Side-chain swaps in a minibinder against an acyl-CoA thioesterase

The starting design was a 68-residue minibinder that laid a four-stranded sheet against an acyl-CoA thioesterase from Planctomycetota. All structures and binding effects described here were predicted by computer, and none was measured in a laboratory.

Target sequence: MSAVHEMEIRVRYQETDGQRRVHHANFLTYFETGRTEMLRAHGHTYRQFENDGLFMVVSEAHVSYRAAAEYDDLLLLRTRVEKIGAAHIKHAYEVIRGTHILVTGSTTVVCVDAEGRVRRLPDWMLEHHPSSAAAPPDPSAAAGGSAIVDREGLP

Starting binder sequence: RDLGLTPEQMVEKSLEASARRGITEYEEYSFDPDGNMAVFYDYARGYATIVEFEGPDDISLFLVPARR

Backbone model:
């Protein structure tokens, strides 16, 4: 199973501004969808996590905007776990159109209980997100496009 | 995991790491030796400082919103 989760996003008109470009804040919503669906792909949901009395709170987010996305674009969202600690998870994201990275980013989410106190991540989450020792593909040696090409014959 | 640190050593290192970031005030703290972490709550400012140990000298520190 790949350490990288991928999903498609069709840009809706509601997500764009008056110039038909995705408003910069909506990329945070795309990131949230990405990490939510990544957890689901591993057999769990944030709703179940919350039903167990635990909540993930965003402590930090970084976004780098390289190029605009537009209404009706078909985007590829790549999500990976960059680091997992005792009480936090850092995710990294790439938003791609064709072979071009449009946006990159990261978020840090922290496990808390219903009283807002920081809690240790449950063991099952650590088992399903073992990223800290994985030798990630290092895109620093390649142009931004090499990590975004899938096998299905992109242009 | 066991990092070879006493609870007192972990608290001391946590306070030193926090102080280097200018974070010297807190109203309460919790310490989880099995989780190798300490948390310092500053409800007046609305955040908590989390200190996680990945090794005896390998410390990660970050903030999260917090409410009483």

In the middle of the interface, the binder's Val39 and Ile50 rested on target Val118, while its Ile50 and Val64 covered target Val110. Binder Met37 lay between target Ala86 and Ala87 and the loop running from Val118 to Arg120. Binder Tyr41 and Glu52 made hydrogen bonds to the target's backbone. Around the edge, the binder's Glu28, Asp32 and Glu54 formed salt bridges with target Arg117, Arg120 and Lys83, respectively. Each round altered the best design so far.

The first round tried F62D, and predicted affinity fell. Binder Phe62 had rested against target His88, whereas the aspartate variant could not be placed reliably on the target. A short, charged side chain was probably a poor substitute for a nonpolar surface against the histidine ring. Phe62 stayed.

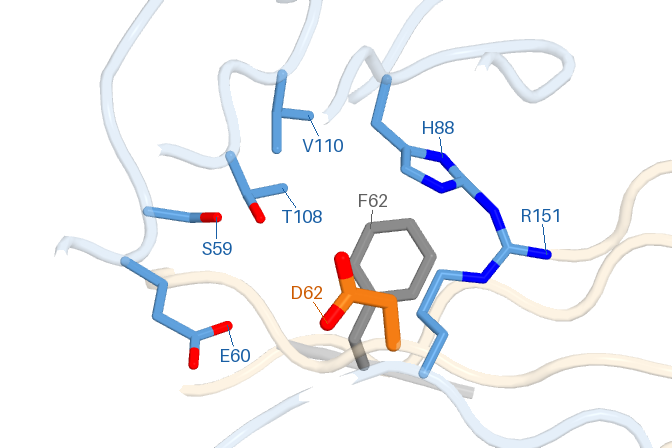
The F62D swap, with the old side chain in gray, the new one in orange, and target residues including His88, Thr108 and Val110 in blue. Dashes in these pictures mark polar contacts in a single prediction; the discussion ignores those that don't recur across predictions.

With V39M, predicted affinity was about the same. Methionine touched target Val118 as valine had, but the binder shifted. Its Phe62 reached target Thr108 and its Leu63 backbone hydrogen-bonded to target Ser59, while its Met37 left target Arg119 and its Ile50 left target Val110. These gains and losses may have canceled, and the swap was not kept.

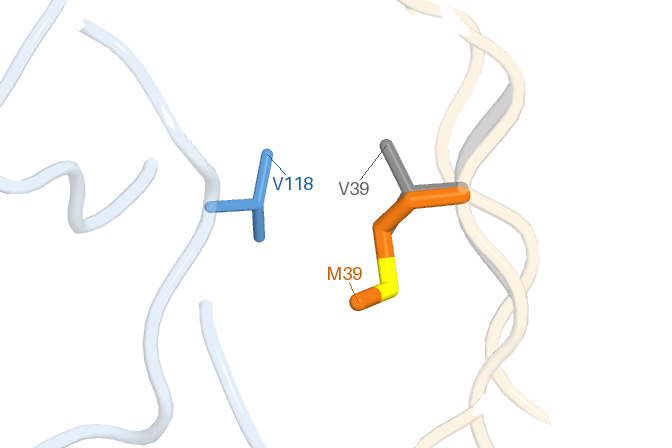
The V39M swap beside target Val118, with the old binder laid onto the new pose.

The next swap, E54D, left predicted affinity essentially unchanged. The shorter acid still formed a salt bridge with target Lys83, suggesting that either length could serve. Binder Met37 lost contact with target Arg119 and Arg120 at no evident cost. The starting design remained the best so far.

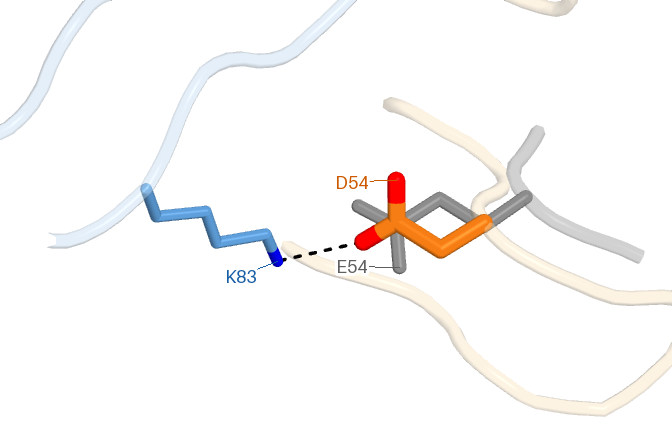
The E54D swap beside target Lys83.

S30E and S60E were made together, and predicted affinity rose. Binder Ser30 had only grazed target Arg117, but Glu30 lay against it and formed salt bridges with Arg117 and Arg119. Binder Ser60 had hydrogen-bonded to target Lys83, while Glu60 lay along that lysine and paired with target Lys90. The pose shifted, and binder Asp58 also paired with target Arg151. Long acidic side chains plausibly suited these basic patches, although the round did not separate their contributions. Both swaps were carried forward.

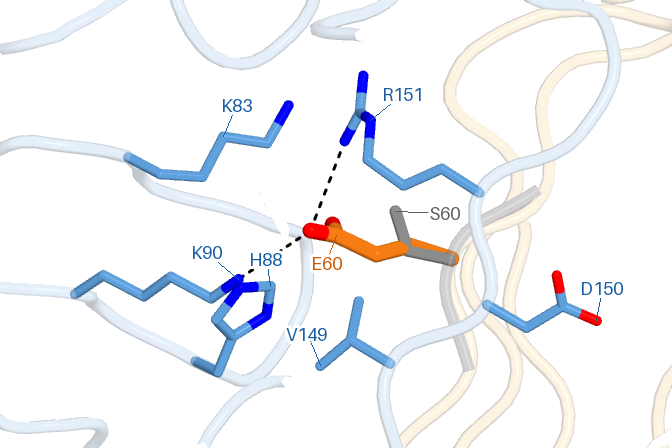
The S60E swap with target residues including Lys83, Lys90 and Arg151, the old binder superimposed on the new pose.

F62I came next and raised predicted affinity. In the best design so far, binder Phe62 touched target His88 and Val110. Ile62 kept only the His88 contact, and the binder moved, losing the bridge from its Asp58 to target Arg151. The contacts did not explain the gain, though a compact nonpolar side chain may have fitted more comfortably. Ile62 was kept.

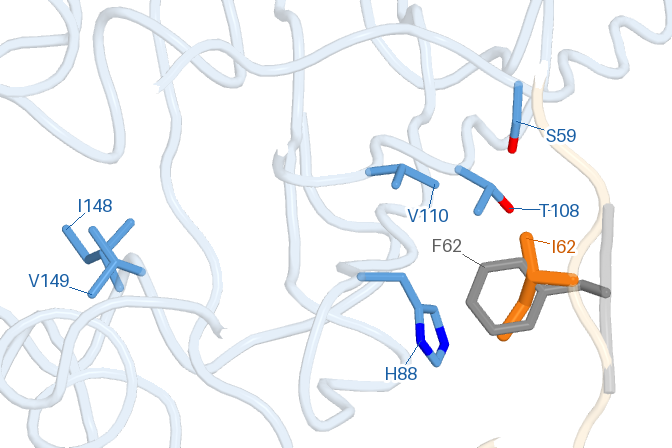
The F62I swap among target residues including His88, Thr108 and Val110.

Predicted affinity fell with I62N. Where isoleucine had pressed against target His88, asparagine merely brushed His88, Lys90 and Thr108, and binder Glu54 lost its bridge to target Lys83. Asparagine is close to isoleucine in size but polar, so this result, like the aspartate result, pointed to a preference for nonpolar packing. Ile62 stayed.

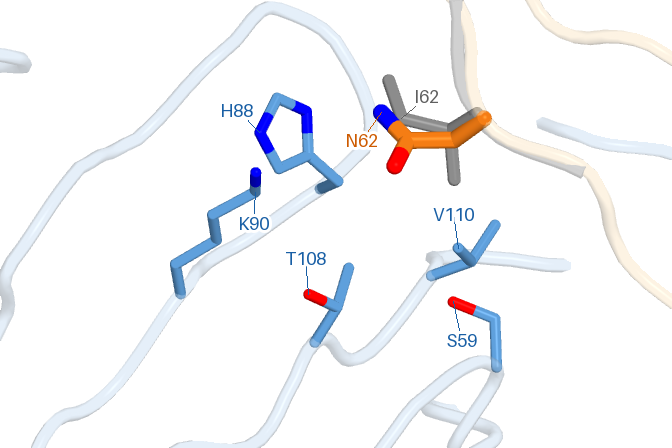
The I62N swap near target His88, Lys90 and Thr108.

When M37W was combined with Y41L, predicted affinity fell sharply. Binder Met37 had touched target Ala86, Ala87, Arg119 and Arg120, and binder Tyr41 had lain against target Arg117 while hydrogen-bonding to the Val118 backbone. The variant had no dependable bound arrangement. Tryptophan may have been too bulky, and leucine lacks tyrosine's hydroxyl, but neither could be blamed alone. Both were discarded.

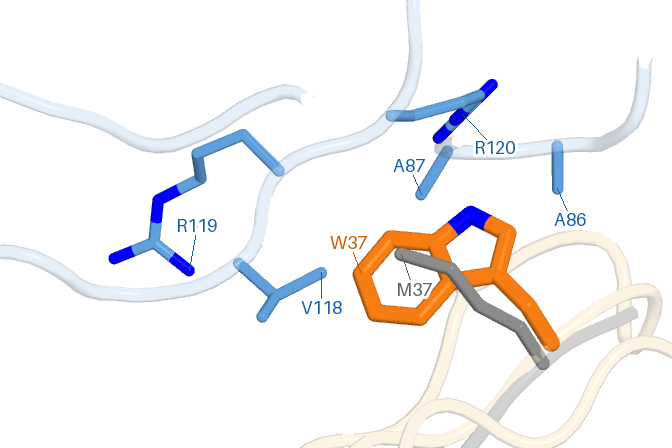
The M37W swap near target Ala86, Ala87 and Val118 to Arg120, with the variant laid onto the earlier design's pose.

A round pairing E30Q with G35W lowered predicted affinity. Binder Gln30 hydrogen-bonded to target Arg117 and the Val118 backbone, but lacked glutamate's salt bridges. Binder Trp35 pressed on target Ala86, Arg120 and Leu126, where glycine had made little contact. The binder shifted, its Asp32 lost the bridge to target Arg120, and its Met37 drew away from Arg119 and Arg120. The added packing apparently did not make up for the lost charge pairs, and neither swap was kept.

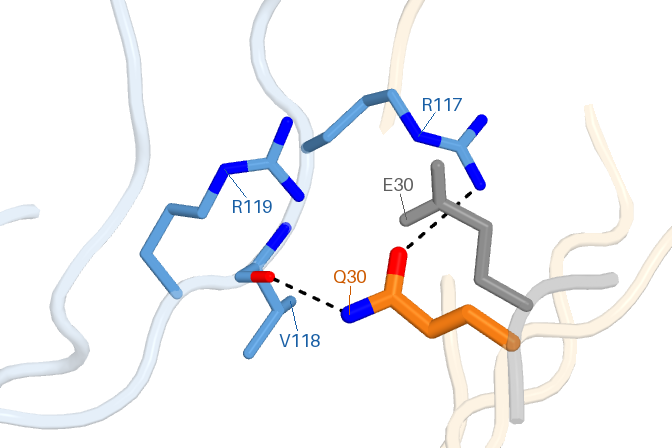
The E30Q swap beside target Arg117, Val118 and Arg119.

E30K, made alone, brought a large fall in predicted affinity. Binder Glu30 had paired with target Arg117 and Arg119, whereas lysine scarcely reached Arg117 and the pose shifted. Reversing the charge probably turned attraction into repulsion, which supported the value of an acid here. Glu30 was retained.

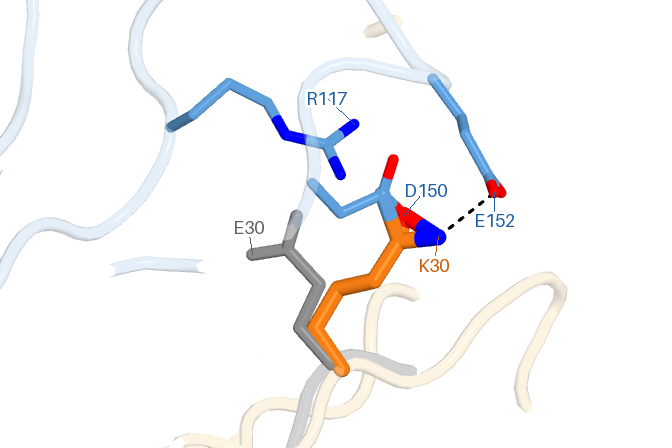
The E30K swap with target Arg117, Asp150 and Glu152, the old binder overlaid on the new pose.

Predicted affinity also fell steeply with M37E. Methionine's packing against the target's alanines and arginines gave way to faint contact with Ala86, Ala87 and Val118. As the binder moved, its Glu52 lost a hydrogen bond to the target's Ala87 backbone and its packing against His88. Despite the nearby arginines, this site seemed to need a nonpolar side chain, perhaps because a carboxylate is costly to shield from water. Met37 stayed.

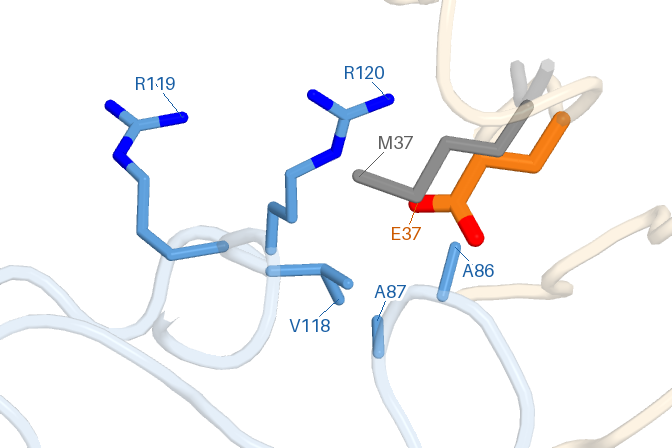
The M37E swap among target Ala86, Ala87, Val118, Arg119 and Arg120.

The following round tried Y41E, and predicted affinity fell a long way. No trustworthy pose emerged. Glutamate might in principle have paired with target Arg117, but it could not reproduce a ring lying against that arginine with a hydroxyl reaching the Val118 backbone. That combination appeared to matter more than charge, and binder Tyr41 was retained.

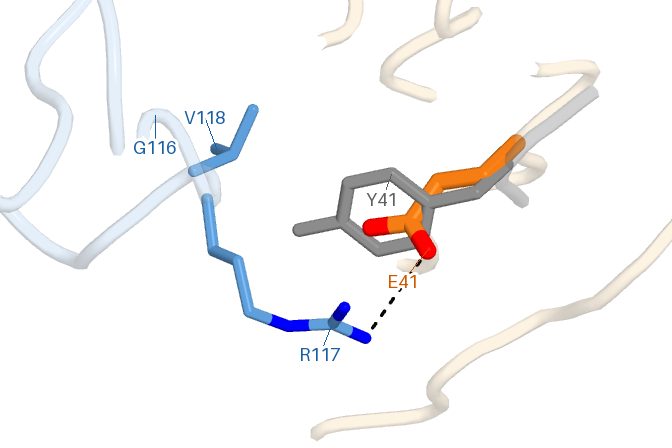
The Y41E swap beside target Gly116, Arg117 and Val118.

With E30D and D34P together, predicted affinity fell. Binder Asp30 kept the bridge to target Arg117 but lost the packing against it and the bridge to Arg119, consistent with its shorter reach. Binder Asp34 had lightly touched target Arg120, while proline made no lasting contact, and binder Met37 slipped off Arg119 and Arg120. Proline could also have strained its loop, so the cause remained uncertain. The pair was dropped.

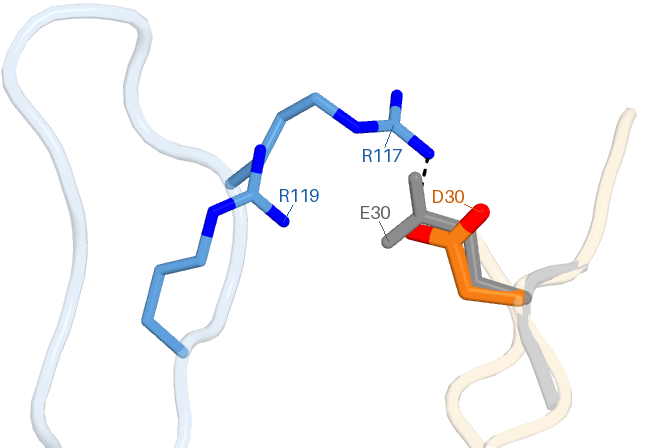
The E30D swap beside target Arg117 and Arg119, with the old binder laid onto the new pose.

Combining Y41L with E54I sent predicted affinity far down. The variant could not be positioned with confidence. Leucine could not supply tyrosine's hydrogen bond to target Val118, nor could isoleucine pair with target Lys83. The share due to each was unknown, but the result agreed with the earlier replacements of binder Tyr41. Neither swap was adopted.

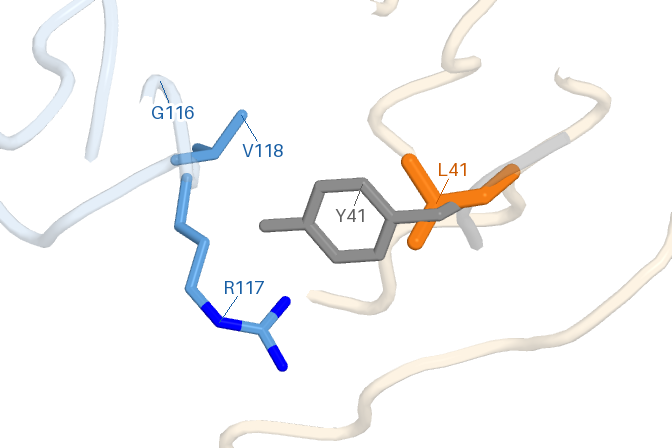
The Y41L swap beside target Gly116, Arg117 and Val118.

E30D was then paired with V39D, and the fall in predicted affinity was large. Again there was no reliable pose. Besides shortening the acid that faced target Arg117 and Arg119, this round put a charge where binder Val39 had met target Val118. Since the other variant containing E30D had suffered less, disruption of that nonpolar contact was a likely contributor. The best design so far stood.

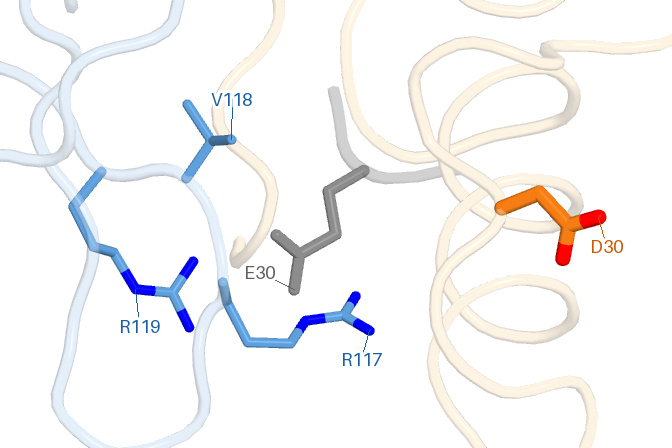
The E30D swap near target Arg117, Val118 and Arg119, with the variant superimposed on the earlier design's pose.

Predicted affinity held roughly steady with V64I. Isoleucine rested on target Ser59 and Val110 just as valine had, so the extra carbon seemed to be tolerated without adding anything useful. Binder Val64 stayed.

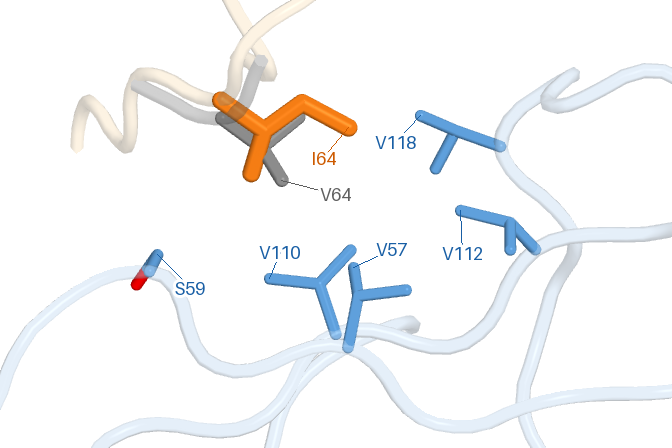
The V64I swap among target residues including Val57, Ser59 and Val110.

E52T and V64L together lowered predicted affinity. Binder Glu52 had nestled against target Gly85, Ala86 and His88, hydrogen-bonding to His88 and to the backbone of Ala86 and Ala87. Threonine kept only the packing on His88. Binder Leu64 touched target Val110 but not Ser59, and in the shifted pose binder Met37 left target Arg119 and Arg120. Threonine was probably too short to reach the loop backbone, although leucine may have shared the blame. Both were set aside.

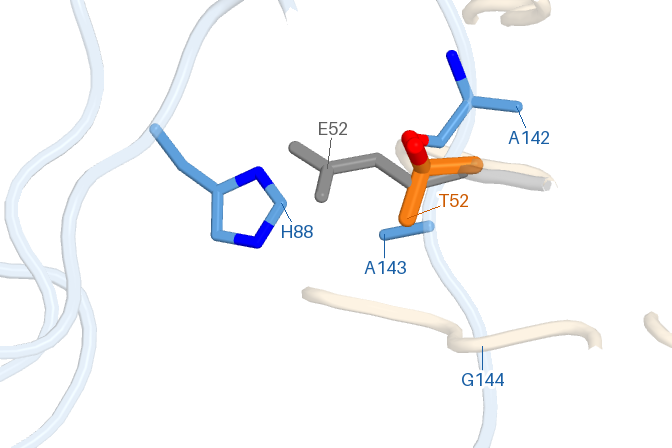
The E52T swap with target His88 and Ala142 to Gly144, the old binder overlaid on the new pose.

F31L and G35V were introduced together, and predicted affinity rose. Binder Phe31 had made no consistent contact, and Leu31 only skimmed target Gly145, Ser146 and Ala147. Binder Val35 settled against target Ala86 and Arg120, which glycine had hardly touched. The pose shifted, and binder Asp34 gained a bridge to target Arg120 as binder Met37 lost Arg119 and Arg120. A closer fit around Arg120 offered a plausible explanation, though neither swap was tested alone. Both were carried forward.

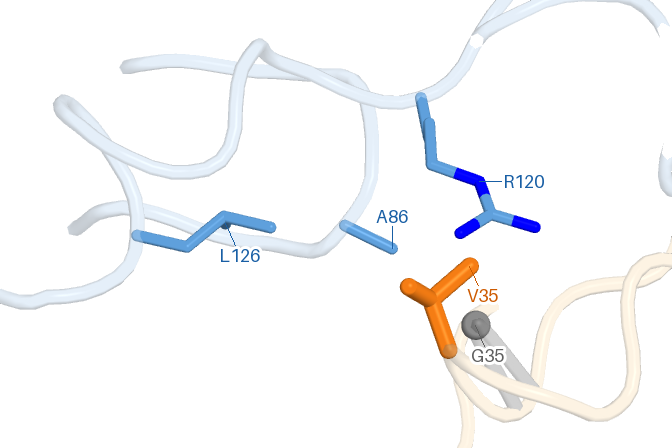
The G35V swap near target Ala86, Arg120 and Leu126, with the old binder laid onto the new pose.

After V35A and E54L, predicted affinity fell. Binder Ala35 still touched target Arg120 but no longer Ala86, and binder Asp34 lost its bridge to Arg120. Binder Leu54 made only glancing contact with target Lys83, where glutamate had formed a salt bridge. Reduced packing, lost charge pairs or both could have been responsible. Val35 and Glu54 stayed.

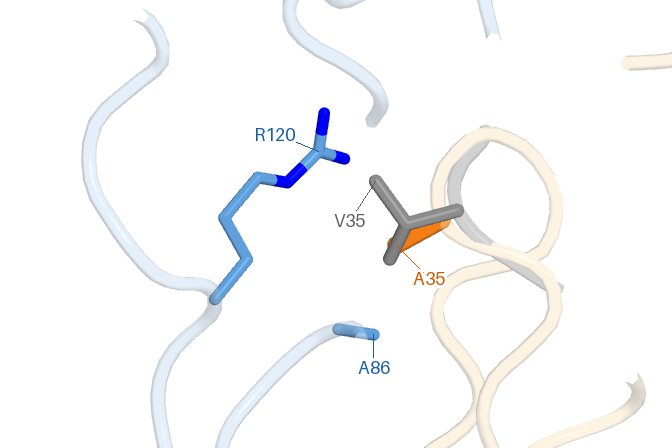
The V35A swap beside target Ala86 and Arg120, with the old binder superimposed on the new pose.

The best design overall carried S30E, F31L, G35V, S60E and F62I, and its predicted affinity was far above that of the start.

Final binder sequence: RDLGLTPEQMVEKSLEASARRGITEYEEYELDPDVNMAVFYDYARGYATIVEFEGPDDIELILVPARR

Its interface was modelled with confidence and included pairing between binder and target strands. The backbones of binder Glu27 and Tyr29 hydrogen-bonded to those of target Arg151 and Val149, respectively, while binder Glu25 and Tyr26 also engaged Arg151. These contacts could not be traced to any one swap.

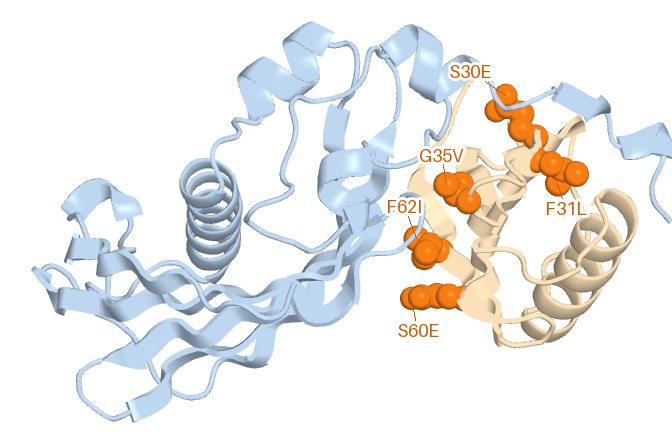
The whole final complex, with the target in pale blue, the binder in pale orange, and side chains that differ from the start as orange spheres.

For this target, the predictions favored a nonpolar center ringed by acids. In the center, they favored binder Met37 against target Ala86 and Ala87, nonpolar residues at binder positions 39 and 64 over target Val118 and Val110, and isoleucine at position 62 against target His88. Binder Tyr41, with its ring and hydroxyl, appeared essential, as every variant lacking it fared far worse. Paired swaps gave less direct support for binder Glu52 at the target's Ala86 loop and for valine at binder position 35.

At the rim, the predictions favored glutamate at binder position 30 facing target Arg117 and Arg119. More tentatively, they favored acids at binder positions 54 and 60 facing target Lys83 and Lys90, and at positions 32 and 34 facing target Arg120. They disfavored a positive charge at binder position 30, a small polar residue at 62, and acids at 37, 39 or 41, where packing seemed to count for more than the nearby arginines.